# Side-chain replacements in a nanobody against D-sorbitol dehydrogenase

The target was the membrane-bound, FAD-containing D-sorbitol dehydrogenase of Betaproteobacteria, possibly a single domain of it.

Target sequence: MIVSRRQFIRTGVAGSLLLAFSGWLNAAGERRLSSDERAMLAAIAAALLDGALPPAGDERSRLVALTVDGIARTIAGLSVASQREIGELFGLLVLAPGRMVLAGVGKPWREAGVGDVSAFLESWRTSRLALLQGAYAALHDLTFGAWYARPDTWEAIAYPGPPRGYF

Starting nanobody, numbered sequentially rather than by an antibody scheme: QVQLVESGGGLVQPGGSLRLSCAASGFTLRSYFNYWVRQAPGKGPEWLSHMTGYLGITKYTDSVKGRFTISRDNAKNTLYLQMNSLKPDDTAVYYCVAIDFDGRPRTYWGQGTQVTVSS

Here is the predicted structure of the unmutated complex.
Amino acid sequence: MIVSRRQFIRTGVAGSLLLAFSGWLNAAGERRLSSDERAMLAAIAAALLDGALPPAGDERSRLVALTVDGIARTIAGLSVASQREIGELFGLLVLAPGRMVLAGVGKPWREAGVGDVSAFLESWRTSRLALLQGAYAALHDLTFGAWYARPDTWEAIAYPGPPRGYF
Amino acid sequence: QVQLVESGGGLVQPGGSLRLSCAASGFTLRSYFNYWVRQAPGKGPEWLSHMTGYLGITKYTDSVKGRFTISRDNAKNTLYLQMNSLKPDDTAVYYCVAIDFDGRPRTYWGQGTQVTVSS
Repeated sequence: MIVSRRQFIRTGVAGSLLLAFSGWLNAAGERRLSSDERAMLAAIAAALLDGALPPAGDERSRLVALTVDGIARTIAGLSVASQREIGELFGLLVLAPGRMVLAGVGKPWREAGVGDVSAFLESWRTSRLALLQGAYAALHDLTFGAWYARPDTWEAIAYPGPPRGYF
Repeated sequence: QVQLVESGGGLVQPGGSLRLSCAASGFTLRSYFNYWVRQAPGKGPEWLSHMTGYLGITKYTDSVKGRFTISRDNAKNTLYLQMNSLKPDDTAVYYCVAIDFDGRPRTYWGQGTQVTVSS
């Protein structure tokens, strides 16, 4: 039956997509990030969280890496359409033309300083182009969402706390 | 003037459901991270769930995951918490919280609404 053959093919494709989708996630359920994507997100996270991160050193690097891991987990939980759109944004920013022309970051992300990356982020945040403002908002949501998902960061944002005297 | 007003609390039997609302005025909820926090008598605050501003990404603490659902109606500028399969341990004052992370973090709290789960 032709319908049975098409149904078998679609079933096999769906099973393959399920296995492929599962293979996109690492053991911790995170989206697989390329080395270049991780470098880019680390630079962005370091700039956005500069006021909350410790000074340069091993602890700063560790916290930035944890934040990037959290971003990957967050992306993995989004719709397939959202993951694709974010992946396109990341692909554009990791390529030298996109980084240099659209972000205005001359150095590779691994070498980009907080100042240059902050200037890039500010230019998108204040852009007249809704697309760039939206892209900034997405990077902001992903980064701060990942950072403040950790309970040990909540003290800085819980003050002043609930109104007095009502339990 | 910035204001968050919770409503929808009350007395409910174990296994029951409630839907909390948080109406915001003076600012746009979508511009902020939105949280639900509860505080049981004699205990510290427990952060339950949040939704990010622009993308609306949701996260839940393990104790409520699968039972509670955070949502937001941007047109009504209102945050919701759908609470299902309620347990006596869910008895608390529930607060709506909005946090602006642009620049210096600014946190806005509602007055809270009481939820009591009892036979």

All structures and effects on binding were computed, not measured.

## CDR2 along the D141 helix

In round 1, Y54F in CDR2 ranked about level with the starting design and was not kept. Either ring lay against target G134 and A137, and the backbone hydrogen bond to target D141 persisted. The tyrosine hydroxyl therefore seemed to contribute little.

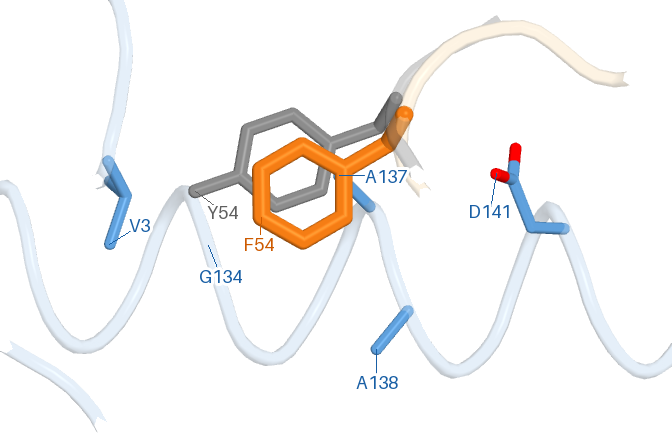
Y54F near target G134, A137 and D141, with the old side chain in gray, the new one in orange and target residues in blue. These views use one predicted model apiece and draw its polar contacts as dashes; the text goes by what most predictions agree on, which may be fewer bonds.

Round 2 shortened another CDR2 side chain with I57V, which scored much the same and was also set aside. Valine still reached target T74, suggesting that this contact did not need isoleucine's extra carbon.

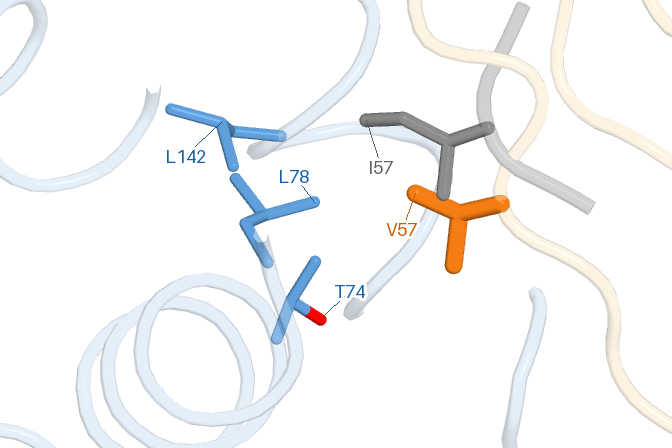
I57V with target T74, L78 and L142.

L55K, in round 3, ranked worse than the starting design. Binder L55 had rested against target A138, D141 and L142, with its backbone hydrogen-bonded to D141. The lysine variant could not be placed reliably. Despite the nearby aspartate, a charged group may have been a poor match for the alanine and leucine.

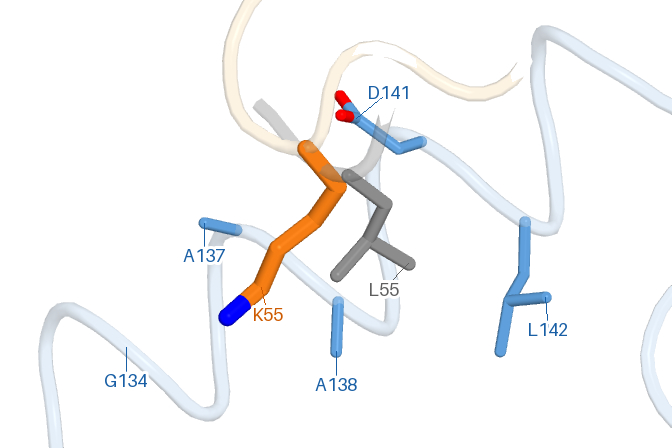
L55K with target A138, D141 and L142.

In round 4, L55N likewise scored below the start, and its placement was uncertain. Asparagine is neutral and close to leucine in size, so lost hydrophobic contact was a plausible explanation for both results.

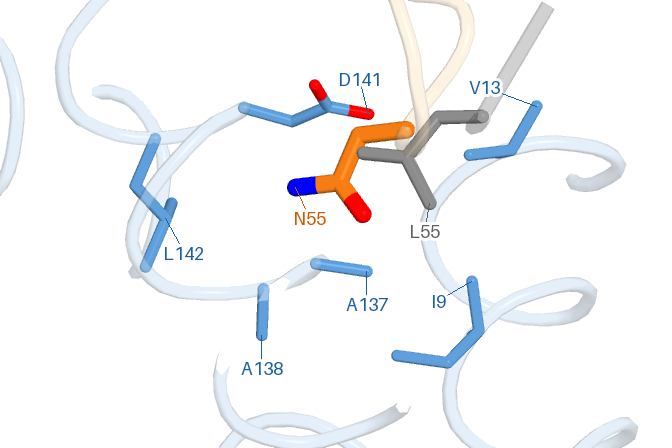
L55N with target A137, A138, D141 and L142.

## CDR1 and CDR3 around F144

The CDR1 replacement F33N was inferior by the score in round 5. The phenylalanine had covered target H140, D141, F144 and G145, whereas asparagine yielded no dependable model of the complex. A small amide probably could not cover the flat surface that a glycine leaves exposed on a helix.

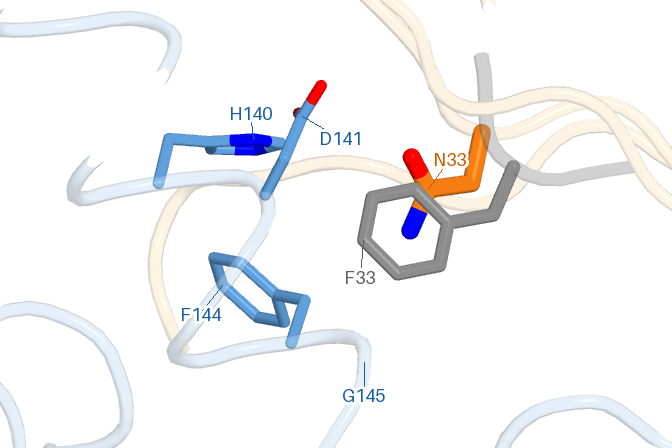
F33N with target H140, D141, F144 and G145.

Round 6 introduced F101R in CDR3, and it ranked worse. Binder F101 had sat among the rings of target H140, F144 and Y148. No trustworthy arrangement emerged with arginine, whose length or positive charge may have suited this site poorly.

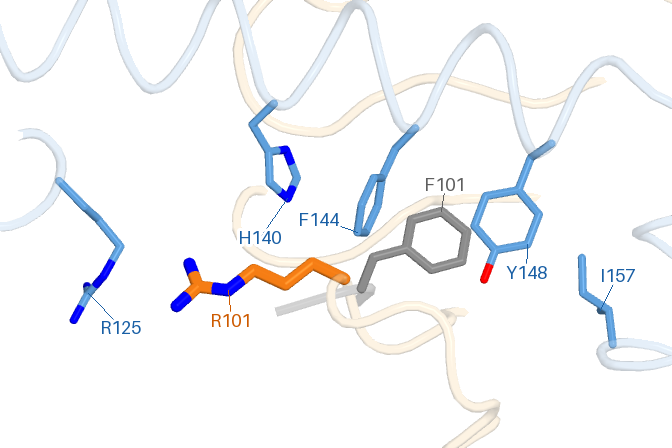
F101R with target R125, H140, F144 and Y148.

## CDR2 beside H140 and D141

T52R scored below the starting design in round 7. Binder T52 had both touched target D141 and hydrogen-bonded to it, but the variant's position was unresolved. Arginine can pair with aspartate, yet it was probably too long for a spot where threonine already reached.

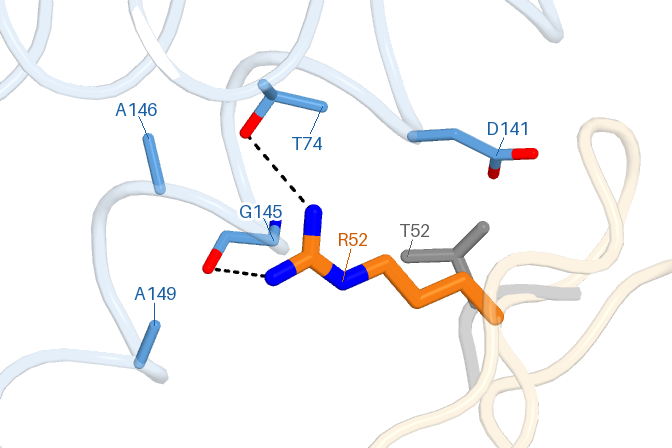
T52R with target D141, G145 and A149.

In round 8, Y54D/L55I ranked worse and produced no reliable complex. The original pair had lain along target G134, A137, A138, D141 and L142. Aspartate removed a ring and brought negative charge near target D141, while isoleucine moved a branch closer to the backbone. Either could have been responsible.

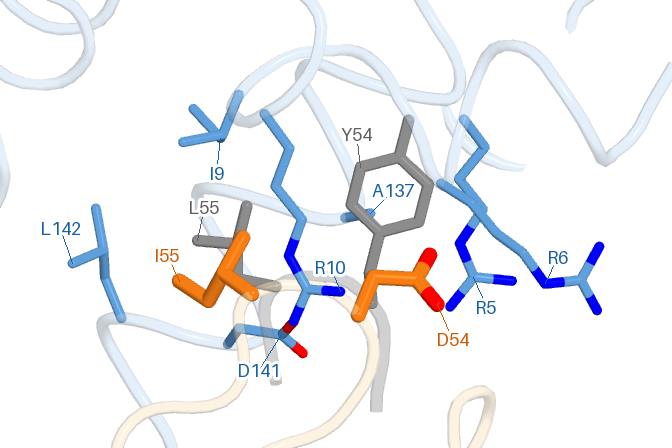
Y54D/L55I with target A137, D141 and L142.

G53Q, in round 9, scored far above the start and became the best design so far. The glycine had only grazed target D141, whereas glutamine lay against target H140, apparently filling unused space. Binder H50 also gained contact with target G145 and A149, and binder Y54 with target Y136, although binder F33 lost touch with D141. The benefit may thus have extended beyond the new side chain.

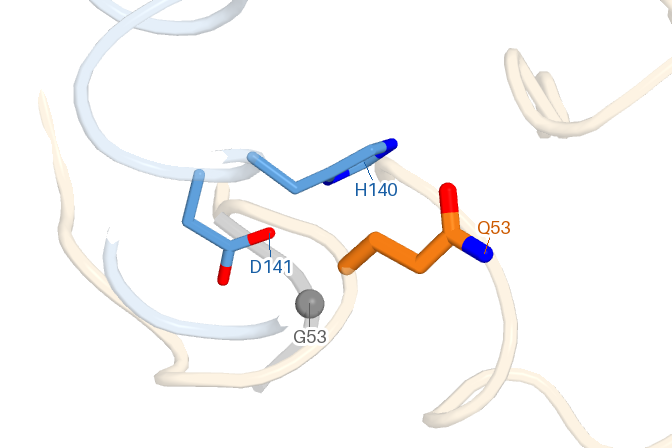
G53Q with target H140 and D141.

## The F144 and Y148 face

Round 10 combined F33I/F101N, which was inferior by the score to the G53Q design. Binder position 33 traded target H140 and G145 for Y148 while keeping F144. Position 101 also kept target F144 but lost Y148 and I157. Binder Y35 gained a hydrogen bond to the backbone of target Y148, while binder D102 lost its bonds to target Y136 and H140. Removing both rings may have left too little of this face covered.

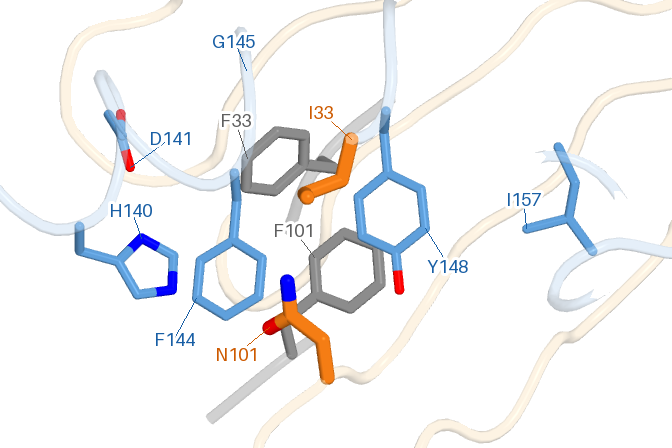
F33I/F101N with target H140, F144, G145 and Y148.

F33I alone ranked far worse than the G53Q design in round 11. The ring's contacts with target H140, F144 and G145 gave way to a complex that could not be modelled with confidence. Hydrophobicity alone seemed insufficient, and the smaller, branched side chain may have left a gap.

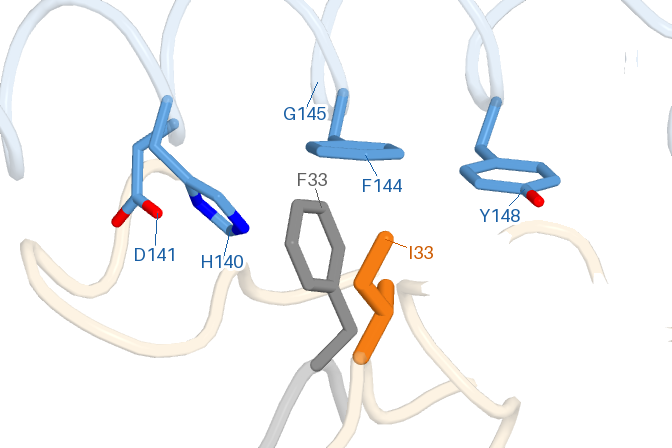
F33I with target H140, F144 and G145.

In round 12, F33I/H50M scored above the G53Q design, and both replacements were carried forward. Of the target residues F33 had touched, I33 retained only F144. In CDR2, H50 had met target G145 and A149, and M50 now met Y148 and A149. The bond from binder Y35 to the target Y148 backbone appeared again, and the D102 bonds were again lost.

Comparison with round 11 showed that H50M more than offset the cost of F33I, perhaps because flexible, nonpolar methionine fitted the face better beside a smaller neighbor. H50M was not tried alone, so whether isoleucine added anything remained unknown.

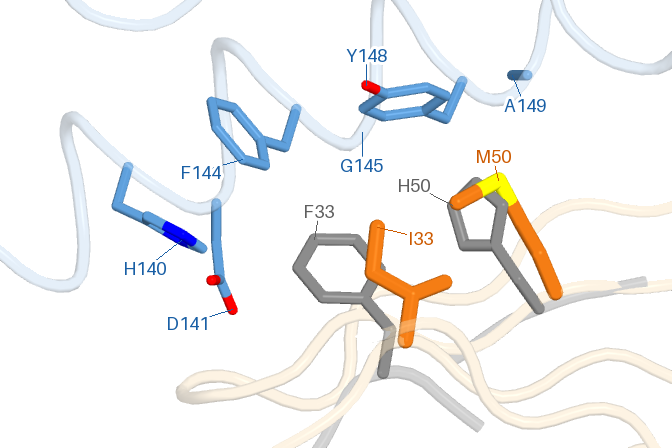
F33I/H50M with target F144, G145, Y148 and A149.

## The interface from A137 to A158

Y35V/L55V ranked worse than the best design so far in round 13. In CDR1, Y35 had bonded to the target Y148 backbone and touched target I157, but valine made no lasting contact. Binder V55 kept the backbone bond to target D141 and lost A138. The nanobody shifted, with its framework W47 leaving target I157 and A158. Both side chains had shrunk, and their effects could not be separated.

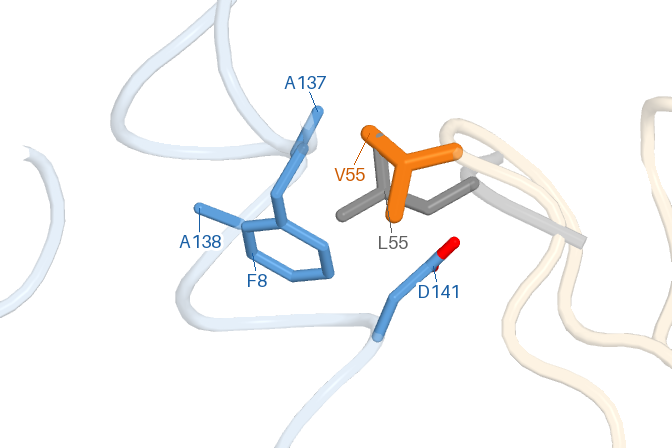
L55V with target A137, A138 and D141.

In round 14, Y35W was inferior by the score to the best design so far. Tryptophan contacted target Y148, W154, I157 and A158 but lacked tyrosine's hydrogen bond to the Y148 backbone. Binder W109 also lost its bond to the target A158 backbone. Broader contact apparently did not make up for a well-placed hydroxyl.

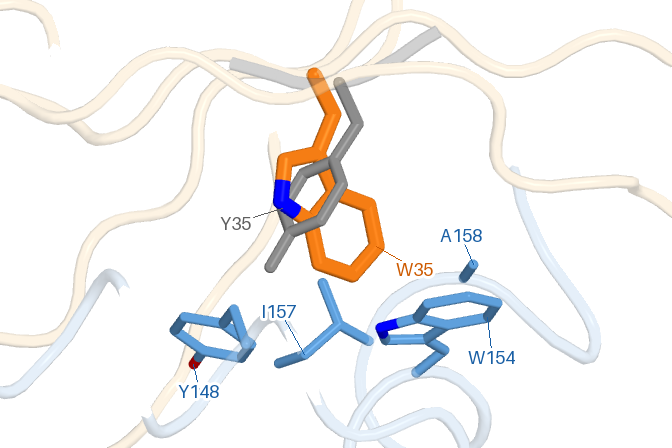
Y35W with target Y148, W154, I157 and A158.

F101N, in round 15, ranked better than the round 12 design and was kept. Asparagine retained the phenylalanine's contact with target F144 and gave up Y148, which binder I99 took over. Binder Y35 exchanged its contact with target I157 for a hydrogen bond to W154, and binder M50 reached target G145, though the bond from binder W109 to target A158 was lost. The smaller residue may have let its neighbors settle more closely. The resulting design differed from that of round 10 only by H50M, again pointing to the methionine's value.

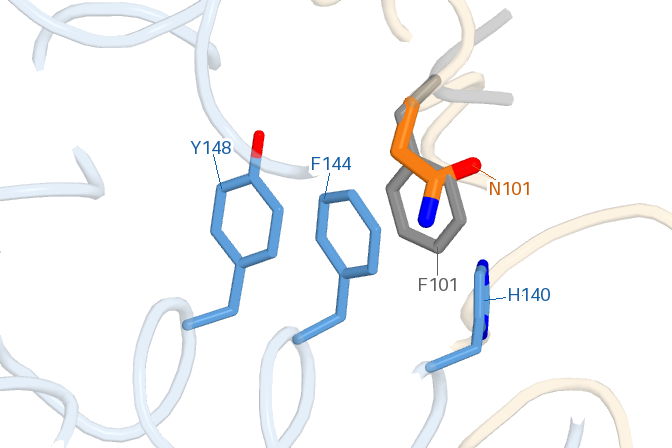
F101N with target H140, F144 and Y148.

Round 16 made L55R, which scored far below the best design so far. Arginine kept leucine's contacts with target A137, A138 and D141 and added a hydrogen bond to the target G134 backbone. However, the nanobody moved: its Y35 lost the bond to target W154, W47 left target I157, and P105 left target A52. Accommodating a long, charged side chain appeared to cost more elsewhere than it gained locally.

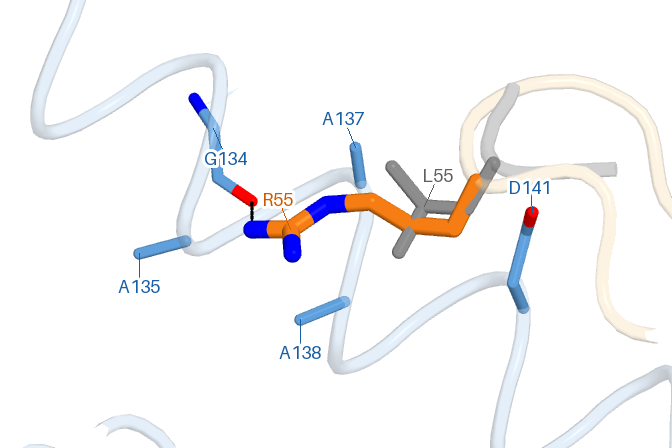
L55R with target G134, A137, A138 and D141.

## The design and its target surface

The best design overall came from round 15 and carried F33I/H50M/G53Q/F101N. It ranked far better than the start, and its predicted interface was confident.

Final sequence: QVQLVESGGGLVQPGGSLRLSCAASGFTLRSYINYWVRQAPGKGPEWLSMMTQYLGITKYTDSVKGRFTISRDNAKNTLYLQMNSLKPDDTAVYYCVAIDNDGRPRTYWGQGTQVTVSS

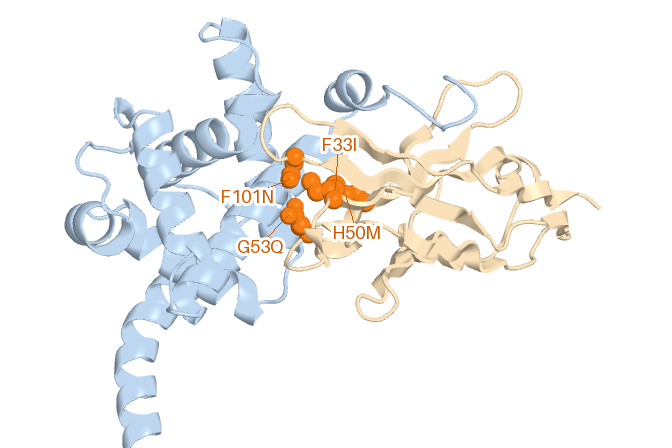
The whole final complex, with the target in pale blue, the binder in pale orange and side chains that differ from the start as orange spheres.

Around target A137 to D141, the predictions favored glutamine over glycine at binder position 53, against H140. They also favored keeping a short hydrogen-bonding residue at 52 and leucine at 55, with the backbones of 54 and 55 bonded to D141. Phenylalanine was tolerated at 54 and valine at 57.

Across target F144 to A149, the predictions favored nonpolar coverage from binder positions 33 and 50, with isoleucine at 33 acceptable only alongside methionine at 50. In that setting, a small amide was preferred at 101. Tyrosine was favored at 35, where it bonded to target Y148 and W154. Binder W47, Y95, I99, P105, T107 and W109 completed the modelled interface over target W154 to P162, but were never varied.

The predictions disfavored arginine at binder positions 52, 55 and 101, lysine or asparagine at 55, asparagine at 33 and tryptophan at 35. They favored close-fitting side chains that preserved the surrounding contacts over bulk or positive charge added beside the target's aspartate.